Client: Which surface of the target, a carbohydrate deacetylase from Bacillaceae, does this nanobody cover?

The target sequence is: MRNVIINADDFGLCRGVNYGIVDSHRFGIVNSTTMLVNMPGTLHAVELAKVYPELQVGIHLTLTCGRPVSGGVPSLLDERGLFRYTSRIFEEREINVDEVEMEWEAQVDKFLSFGLPLSHIDSHHHVHSFRPLIPVVKRLSERFGIPVRNVPCDGLDAMNVLTDRFSMDFYGDGVSVEGLKRILDSRDEGETLEIMCHPAYVDTYLKGNSSYCEQRLRELDVLTGIKEWAF

The starting nanobody is: QVQLVESGGGLVRTGGSLRLSCAASGSTSRIAFTKWYRQAPGLQREWIATIGKNGWTVYASSVEGRFTGSRENEETVYLYLNNLEPEDTAVYYCEVFVRSTARYYWGQGTQVTVSS

Backbone model:
Amino acid sequence: MRNVIINADDFGLCRGVNYGIVDSHRFGIVNSTTMLVNMPGTLHAVELAKVYPELQVGIHLTLTCGRPVSGGVPSLLDERGLFRYTSRIFEEREINVDEVEMEWEAQVDKFLSFGLPLSHIDSHHHVHSFRPLIPVVKRLSERFGIPVRNVPCDGLDAMNVLTDRFSMDFYGDGVSVEGLKRILDSRDEGETLEIMCHPAYVDTYLKGNSSYCEQRLRELDVLTGIKEWAF
Amino acid sequence: QVQLVESGGGLVRTGGSLRLSCAASGSTSRIAFTKWYRQAPGLQREWIATIGKNGWTVYASSVEGRFTGSRENEETVYLYLNNLEPEDTAVYYCEVFVRSTARYYWGQGTQVTVSS
Repeated sequence: MRNVIINADDFGLCRGVNYGIVDSHRFGIVNSTTMLVNMPGTLHAVELAKVYPELQVGIHLTLTCGRPVSGGVPSLLDERGLFRYTSRIFEEREINVDEVEMEWEAQVDKFLSFGLPLSHIDSHHHVHSFRPLIPVVKRLSERFGIPVRNVPCDGLDAMNVLTDRFSMDFYGDGVSVEGLKRILDSRDEGETLEIMCHPAYVDTYLKGNSSYCEQRLRELDVLTGIKEWAF
Repeated sequence: QVQLVESGGGLVRTGGSLRLSCAASGSTSRIAFTKWYRQAPGLQREWIATIGKNGWTVYASSVEGRFTGSRENEETVYLYLNNLEPEDTAVYYCEVFVRSTARYYWGQGTQVTVSS
């Protein structure tokens, strides 16, 4: 268990996600989660985190869903005042790094205002691994003394990373007990590993706002079908 | 060191409004957020609102829609109390979190009394 982090992403997205994450912790192998601080389920997730203090909670930074926490970040927004970027942010030629830093500092401050320990940093759609943003991520990690999800990219491997390796393979068609076993068996001796996951119950918000919706039920089933694993 | 002074409390009739102020002095540039609490006689202190450095706000469900927080500048936040009821009678406190030291600082409180 000490060498493996099973992190459920998207804590706070909506109540269906929140309950799925908590059940995957209570009845399964999830030992870590990361919270979106700007979504409809955020305060519900805060309540749940206080009930289950053994669940580690990091921050899930975003530029790709919901509204900004900061005022005054217009370059990051569409005409509706929502974040304009998607999972295709890595195709952008320019990004206002100063506005991203302002926004992400505000997201971290909002997290801290909930009174929860902040265990680590990652991001929705892995946007913290976008090359122009690496200096921002480094400053946040150093400022708060917290590790960062080790997405394979230039510059992150030199930071205070959460684990030696990060696996994205438990997703979509890769979701199965056998797939999870394959990921775990691929570790070198003494290697620390983070595995991302996205368990949820499906509520109407999730159905209307995420393309990865029904697949989360399958993740929930797999993650709660395993009480202990030889980690 | 950060020192906080709440003001703007007083006696008001049911349905009335007040503006509370939280004024910080000292090393205020490191304040990340300001929280408002209240404590009615014989009850535990209740969190009611948070105002971030960049103007974001979060409210407890008990006051959402009636109370509004705002930040005037790095040193001063307001809490507007609208549609007050006798149950809102309490001492109102502000608290700041200073990021660099991970310390919280409290004010002395300001009394709000809502008469029927």

Consultant: It covers a mostly helical patch and a neighbouring loop, where charged, polar and hydrophobic side chains lie together. All structures and binding outcomes here are computed predictions, not measurements. Numbering runs sequentially along each chain and follows no antibody scheme. Each round compares a substitution with the parent sequence, meaning the best design so far.

Client: What does N54A, in the binder's CDR2, do?

Consultant: It is predicted to boost binding greatly. Asn54 rests against Ser70 in the target's loop and hydrogen-bonds to it. Ala54 gives up that bond but stays against Ser70, and its backbone forms a hydrogen bond with the backbone of target Gly71. The shorter side chain probably lets the main chains approach each other. N54A enters the parent sequence.

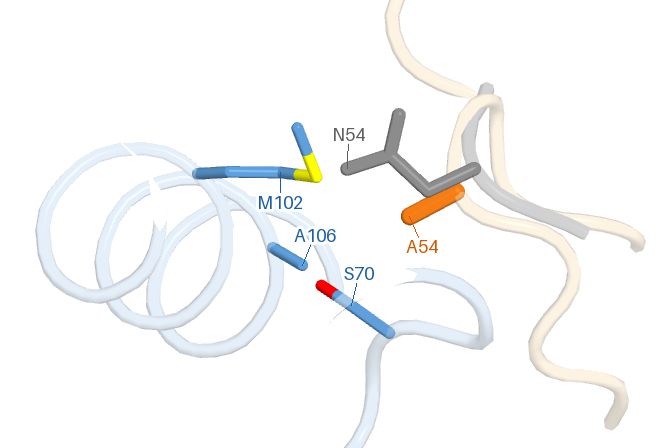
N54A is shown with target Ser70, Met102 and Ala106, with the old side chain gray, the new one orange and target residues blue. Throughout, dashed lines are the polar contacts of just the one model drawn; some don't hold up in repeat predictions, and the text doesn't count them.

Client: How does A32L in CDR1 fare?

Consultant: The modelled interface deteriorates sharply. Ala32 sits against target Asp109, whereas leucine only grazes it, and binder Ala54 loses its packing against target Ser70. There seems to be too little room for leucine, so the disturbance reaches another loop. Ala32 stays.

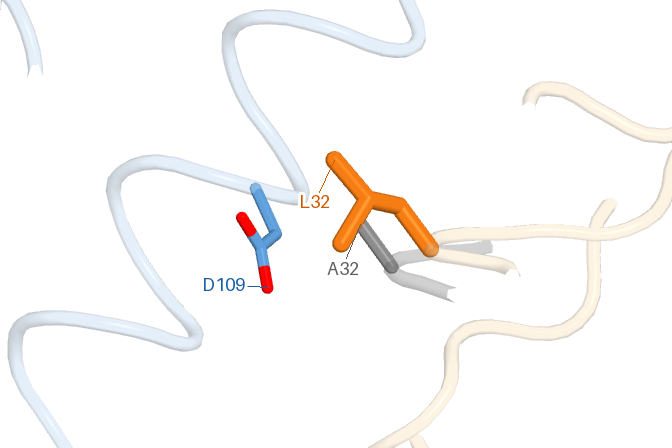
A32L is shown beside target Asp109.

Client: And V58W, in CDR2?

Consultant: This substitution is predicted to diminish binding severely. Val58 contacts target Leu43. With tryptophan the binder shifts its pose, and the new residue lies against target Pro147 and Leu162, hydrogen-bonding to the Leu162 backbone. The large ring probably cannot fit the original arrangement, and its new contacts do not make up for the move. Val58 is kept.

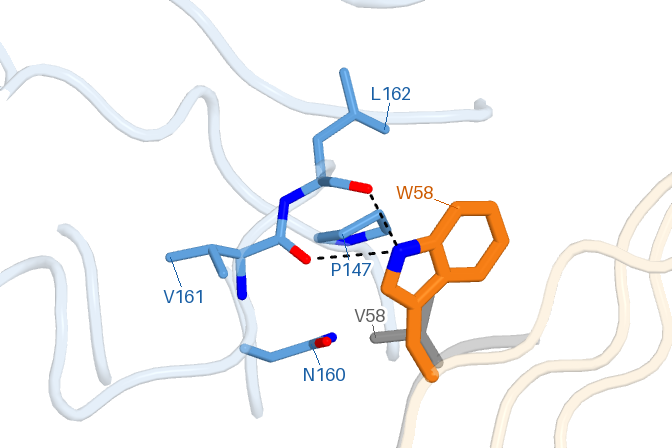
V58W is shown with target Pro147, Asn160, Val161 and Leu162, with the old binder laid onto the new pose.

Client: What happens with W56L in the same loop?

Consultant: The modelled interface deteriorates greatly. Trp56 spans Val69 in the target's loop and Asp109, Lys110 and Ser113 on its helix. With leucine, the binder cannot be placed reliably, so there are no new contacts to interpret. Leucine presumably lacks the broad, flat surface needed to bridge loop and helix. The parent sequence retains Trp56.

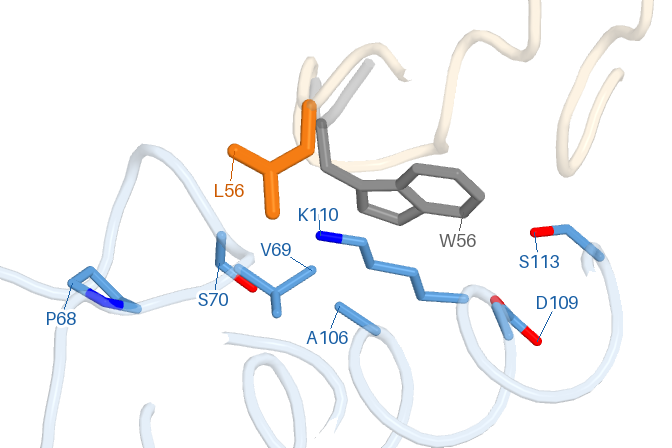
W56L is laid onto the earlier design's pose, near target residues including Val69, Asp109, Lys110 and Ser113.

Client: Back in CDR1, what about A32G?

Consultant: Glycine is predicted to diminish binding by a wide margin. It removes the methyl group with which Ala32 meets target Asp109, and the binder's position becomes uncertain. Added backbone flexibility may also contribute. Taken with the leucine round, this suggests a space suited to a small side chain, and alanine remains.

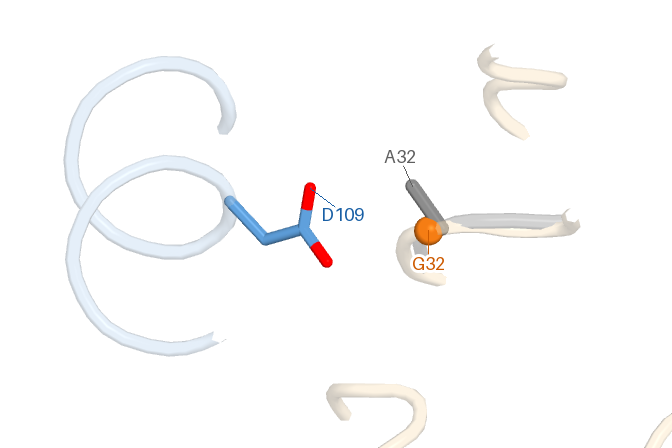
A32G appears next to target Asp109.

Client: What is the outcome of R99T, in CDR3?

Consultant: The modelled interface deteriorates. Arg99 forms a salt bridge with target Asp109 and leans on Phe144, although it also lies near the target's positively charged Arg143. Threonine only brushes Asp109. Any relief from charge repulsion is apparently outweighed by losing the salt bridge and the packing, so Arg99 stays.

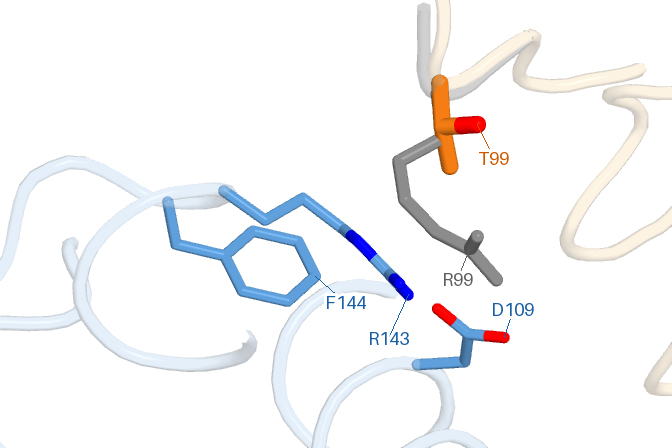
R99T is shown among target Asp109, Arg143 and Phe144.

Client: How about F97Y, also in CDR3?

Consultant: The modelled interface improves. Phe97 has no consistent contact with the target, while Tyr97 just reaches target Leu112. The hydroxyl lengthens the ring and may suit a partly exposed edge, though so light a contact explains little. F97Y joins N54A in the parent sequence.

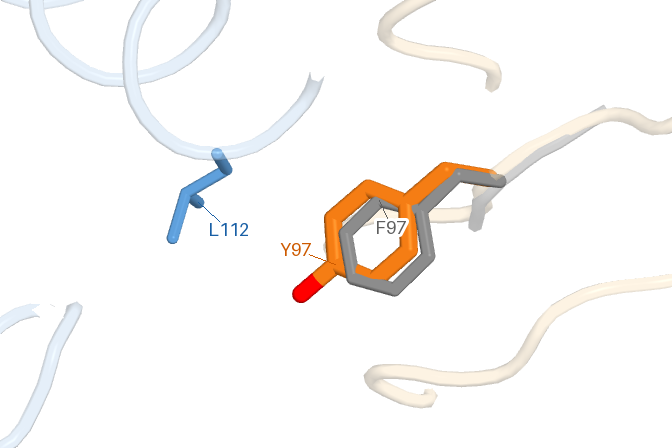
F97Y is shown near target Leu112.

Client: What does A54G do in CDR2?

Consultant: It is predicted to diminish binding. The packing of Ala54 against target Ser70 and its backbone bond to Gly71 give way to a faint contact with Gly71. Binder Trp56 also loses its hold on target Ser113. Alanine may be the useful compromise, more compact than asparagine and less flexible than glycine, and it is retained.

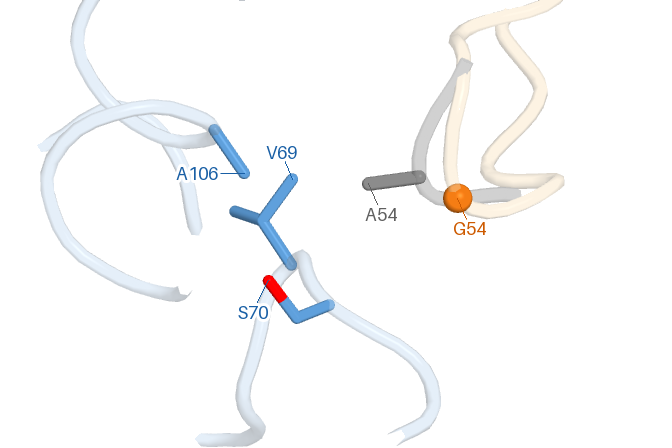
A54G is shown with target Val69, Ser70 and Ala106.

Client: And F33H, in CDR1?

Consultant: Here the modelled interface deteriorates badly. Phe33 lies across Asp109, Leu112 and Ser113 on the target's helix, but the histidine variant has no dependable placement. A smaller, more polar ring is probably a poor cover for the hydrophobic Leu112. Phe33 stays.

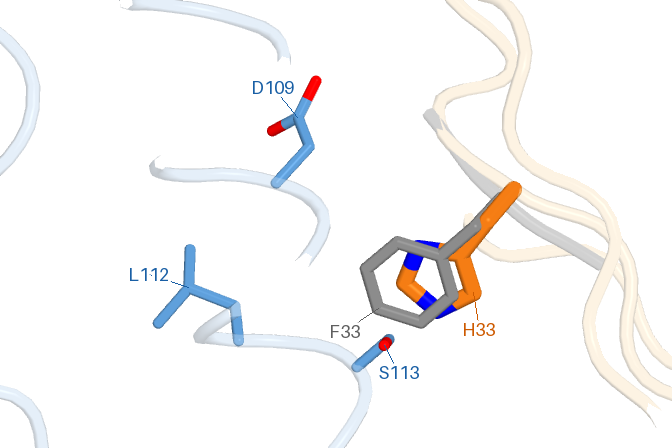
F33H appears with target Asp109, Leu112 and Ser113.

Client: What about F33Y at that position?

Consultant: Tyrosine is predicted to diminish binding strongly as well. Its ring still meets target Leu112 and Ser113, but both it and binder Ala32 lose their packing against target Asp109. Making room for the hydroxyl may nudge CDR1 out of place. The parent sequence keeps phenylalanine.

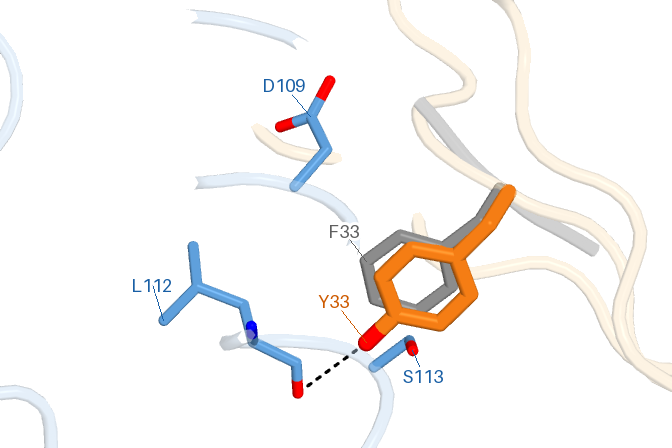
F33Y is shown against target Asp109, Leu112 and Ser113.

Client: How does the round with Y97L in CDR3 turn out?

Consultant: The modelled interface deteriorates markedly. The light touch of Tyr97 on target Leu112 disappears with leucine, and binder Phe33 no longer rests on target Asp109. An aromatic ring at position 97 may help to position Phe33, which would make it matter more than its own contact suggests. Tyr97 is kept.

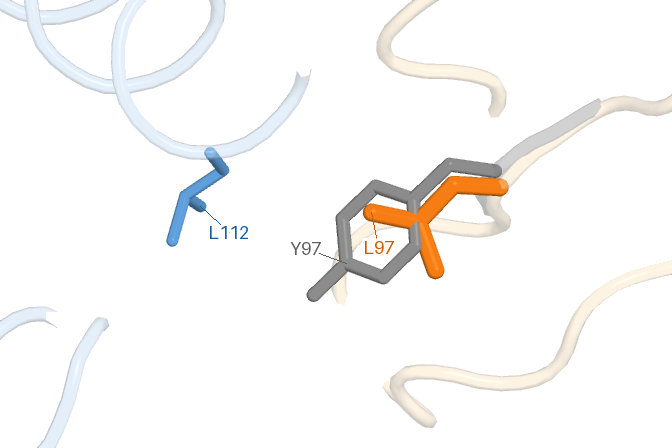
Y97L is shown beside target Leu112.

Client: What comes of R30D, in CDR1?

Consultant: This substitution is predicted to boost binding. Neither arginine nor aspartate makes a lasting contact with the target, so contacts do not explain the gain. Reversing the charge could alter longer-range electrostatics or the loop's shape, but that is conjecture. R30D is carried forward with N54A and F97Y.

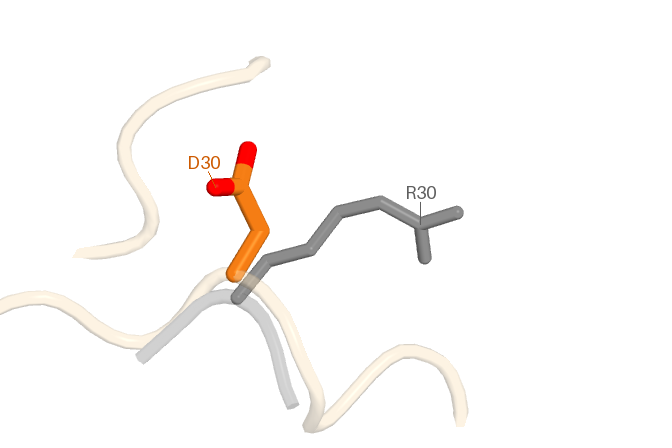
R30D is shown with no target residue close enough to be drawn.

Client: And Y104S, in CDR3?

Consultant: Predicted binding is essentially unchanged. Tyr104 skims target Leu112 and serine does not, while binder Lys35 gains packing against target Ser113. Either the ring contributes little or the changes offset each other. The parent sequence keeps Tyr104.

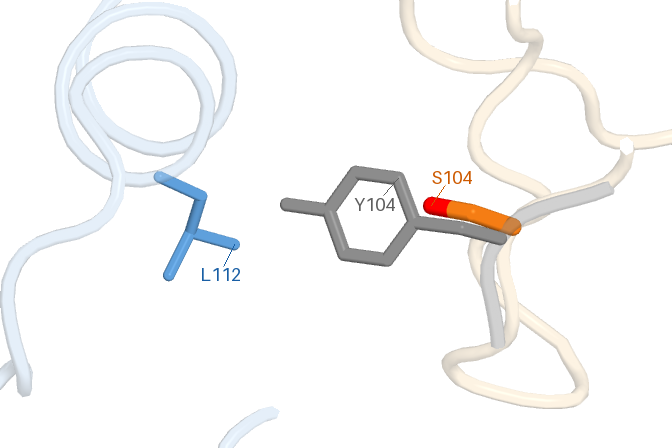
Y104S appears near target Leu112.

Client: What does F33I do in CDR1?

Consultant: The modelled interface deteriorates severely. Where Phe33 covers target Asp109, Leu112 and Ser113, isoleucine leaves the binder without a trustworthy pose. Alongside histidine and tyrosine, this suggests that neither hydrophobicity nor a ring is enough alone, and that the site suits a flat, nonpolar ring of phenylalanine's size. Phe33 remains.

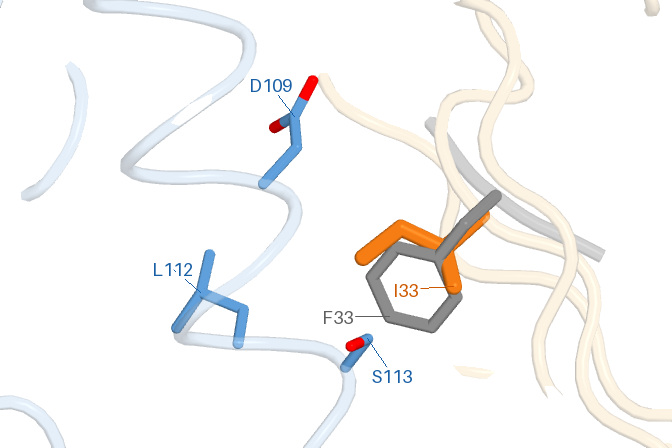
F33I is shown with target Asp109, Leu112 and Ser113.

Client: How does R99Y in CDR3 fare?

Consultant: It is predicted to diminish binding greatly. Tyrosine hydrogen-bonds to target Asp109 and lies against Asp109, Arg143 and Phe144, and binder Lys35 gains packing on target Ser113. Yet the salt bridge from Arg99 is gone, as it is with threonine. That charge pair seems to be worth more than the added packing, though the contacts do not explain why the loss is so large. Arg99 stays.

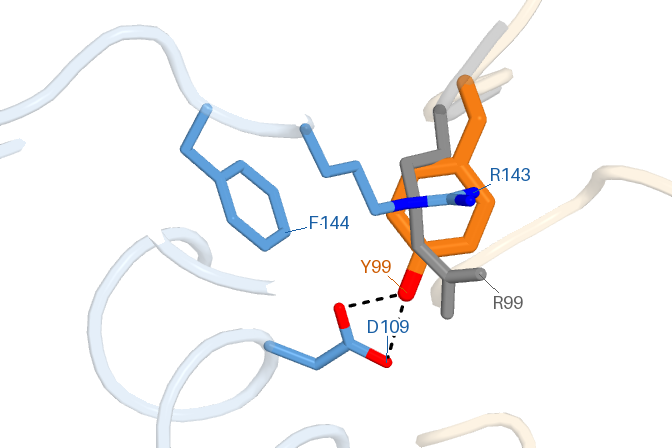
R99Y appears among target Asp109, Arg143 and Phe144.

Client: Which design is best overall?

Consultant: It is the one carrying R30D, N54A and F97Y. Its interface is modelled with confidence, and it is predicted to bind far better than the starting nanobody.

Its sequence is: QVQLVESGGGLVRTGGSLRLSCAASGSTSDIAFTKWYRQAPGLQREWIATIGKAGWTVYASSVEGRFTGSRENEETVYLYLNNLEPEDTAVYYCEVYVRSTARYYWGQGTQVTVSS

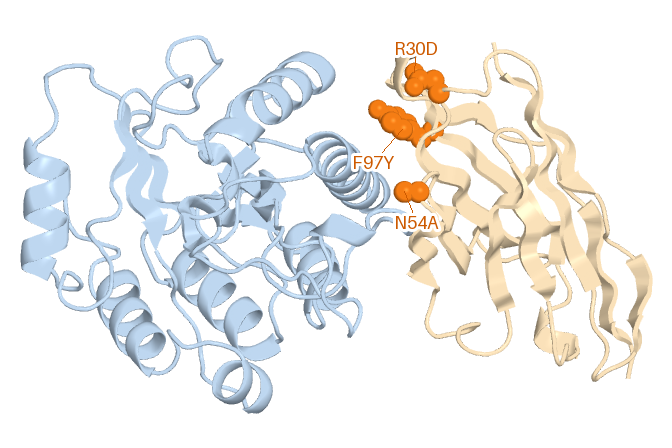
The whole final complex is shown with the target pale blue, the binder pale orange and the side chains that differ from the start as orange spheres.

Client: So what does this target want from a binder?

Consultant: The predictions favor closely fitted aromatic rings on the target helix bearing Asp109, Leu112 and Ser113: binder Phe33 lying across it, and Trp56 bridging to the target's Val69. They also favor a long, positive side chain, Arg99, paired with target Asp109. Alanine suits binder positions 32 and 54, the latter allowing a backbone bond to target Gly71, and compact Val58 suits target Leu43. Binder Lys35 hydrogen-bonds to the backbone of target Ser113, though no round tests it.

At the binder's margins, the predictions favor tyrosine at 97 and aspartate at 30, for less certain reasons, and tolerate serine at 104. They argue against bulk at 32 or 58, glycine at 32 or 54, aliphatic replacements for the rings at 33, 56 and 97, a polar ring at 33, and giving up the salt bridge at 99, even in exchange for extra packing.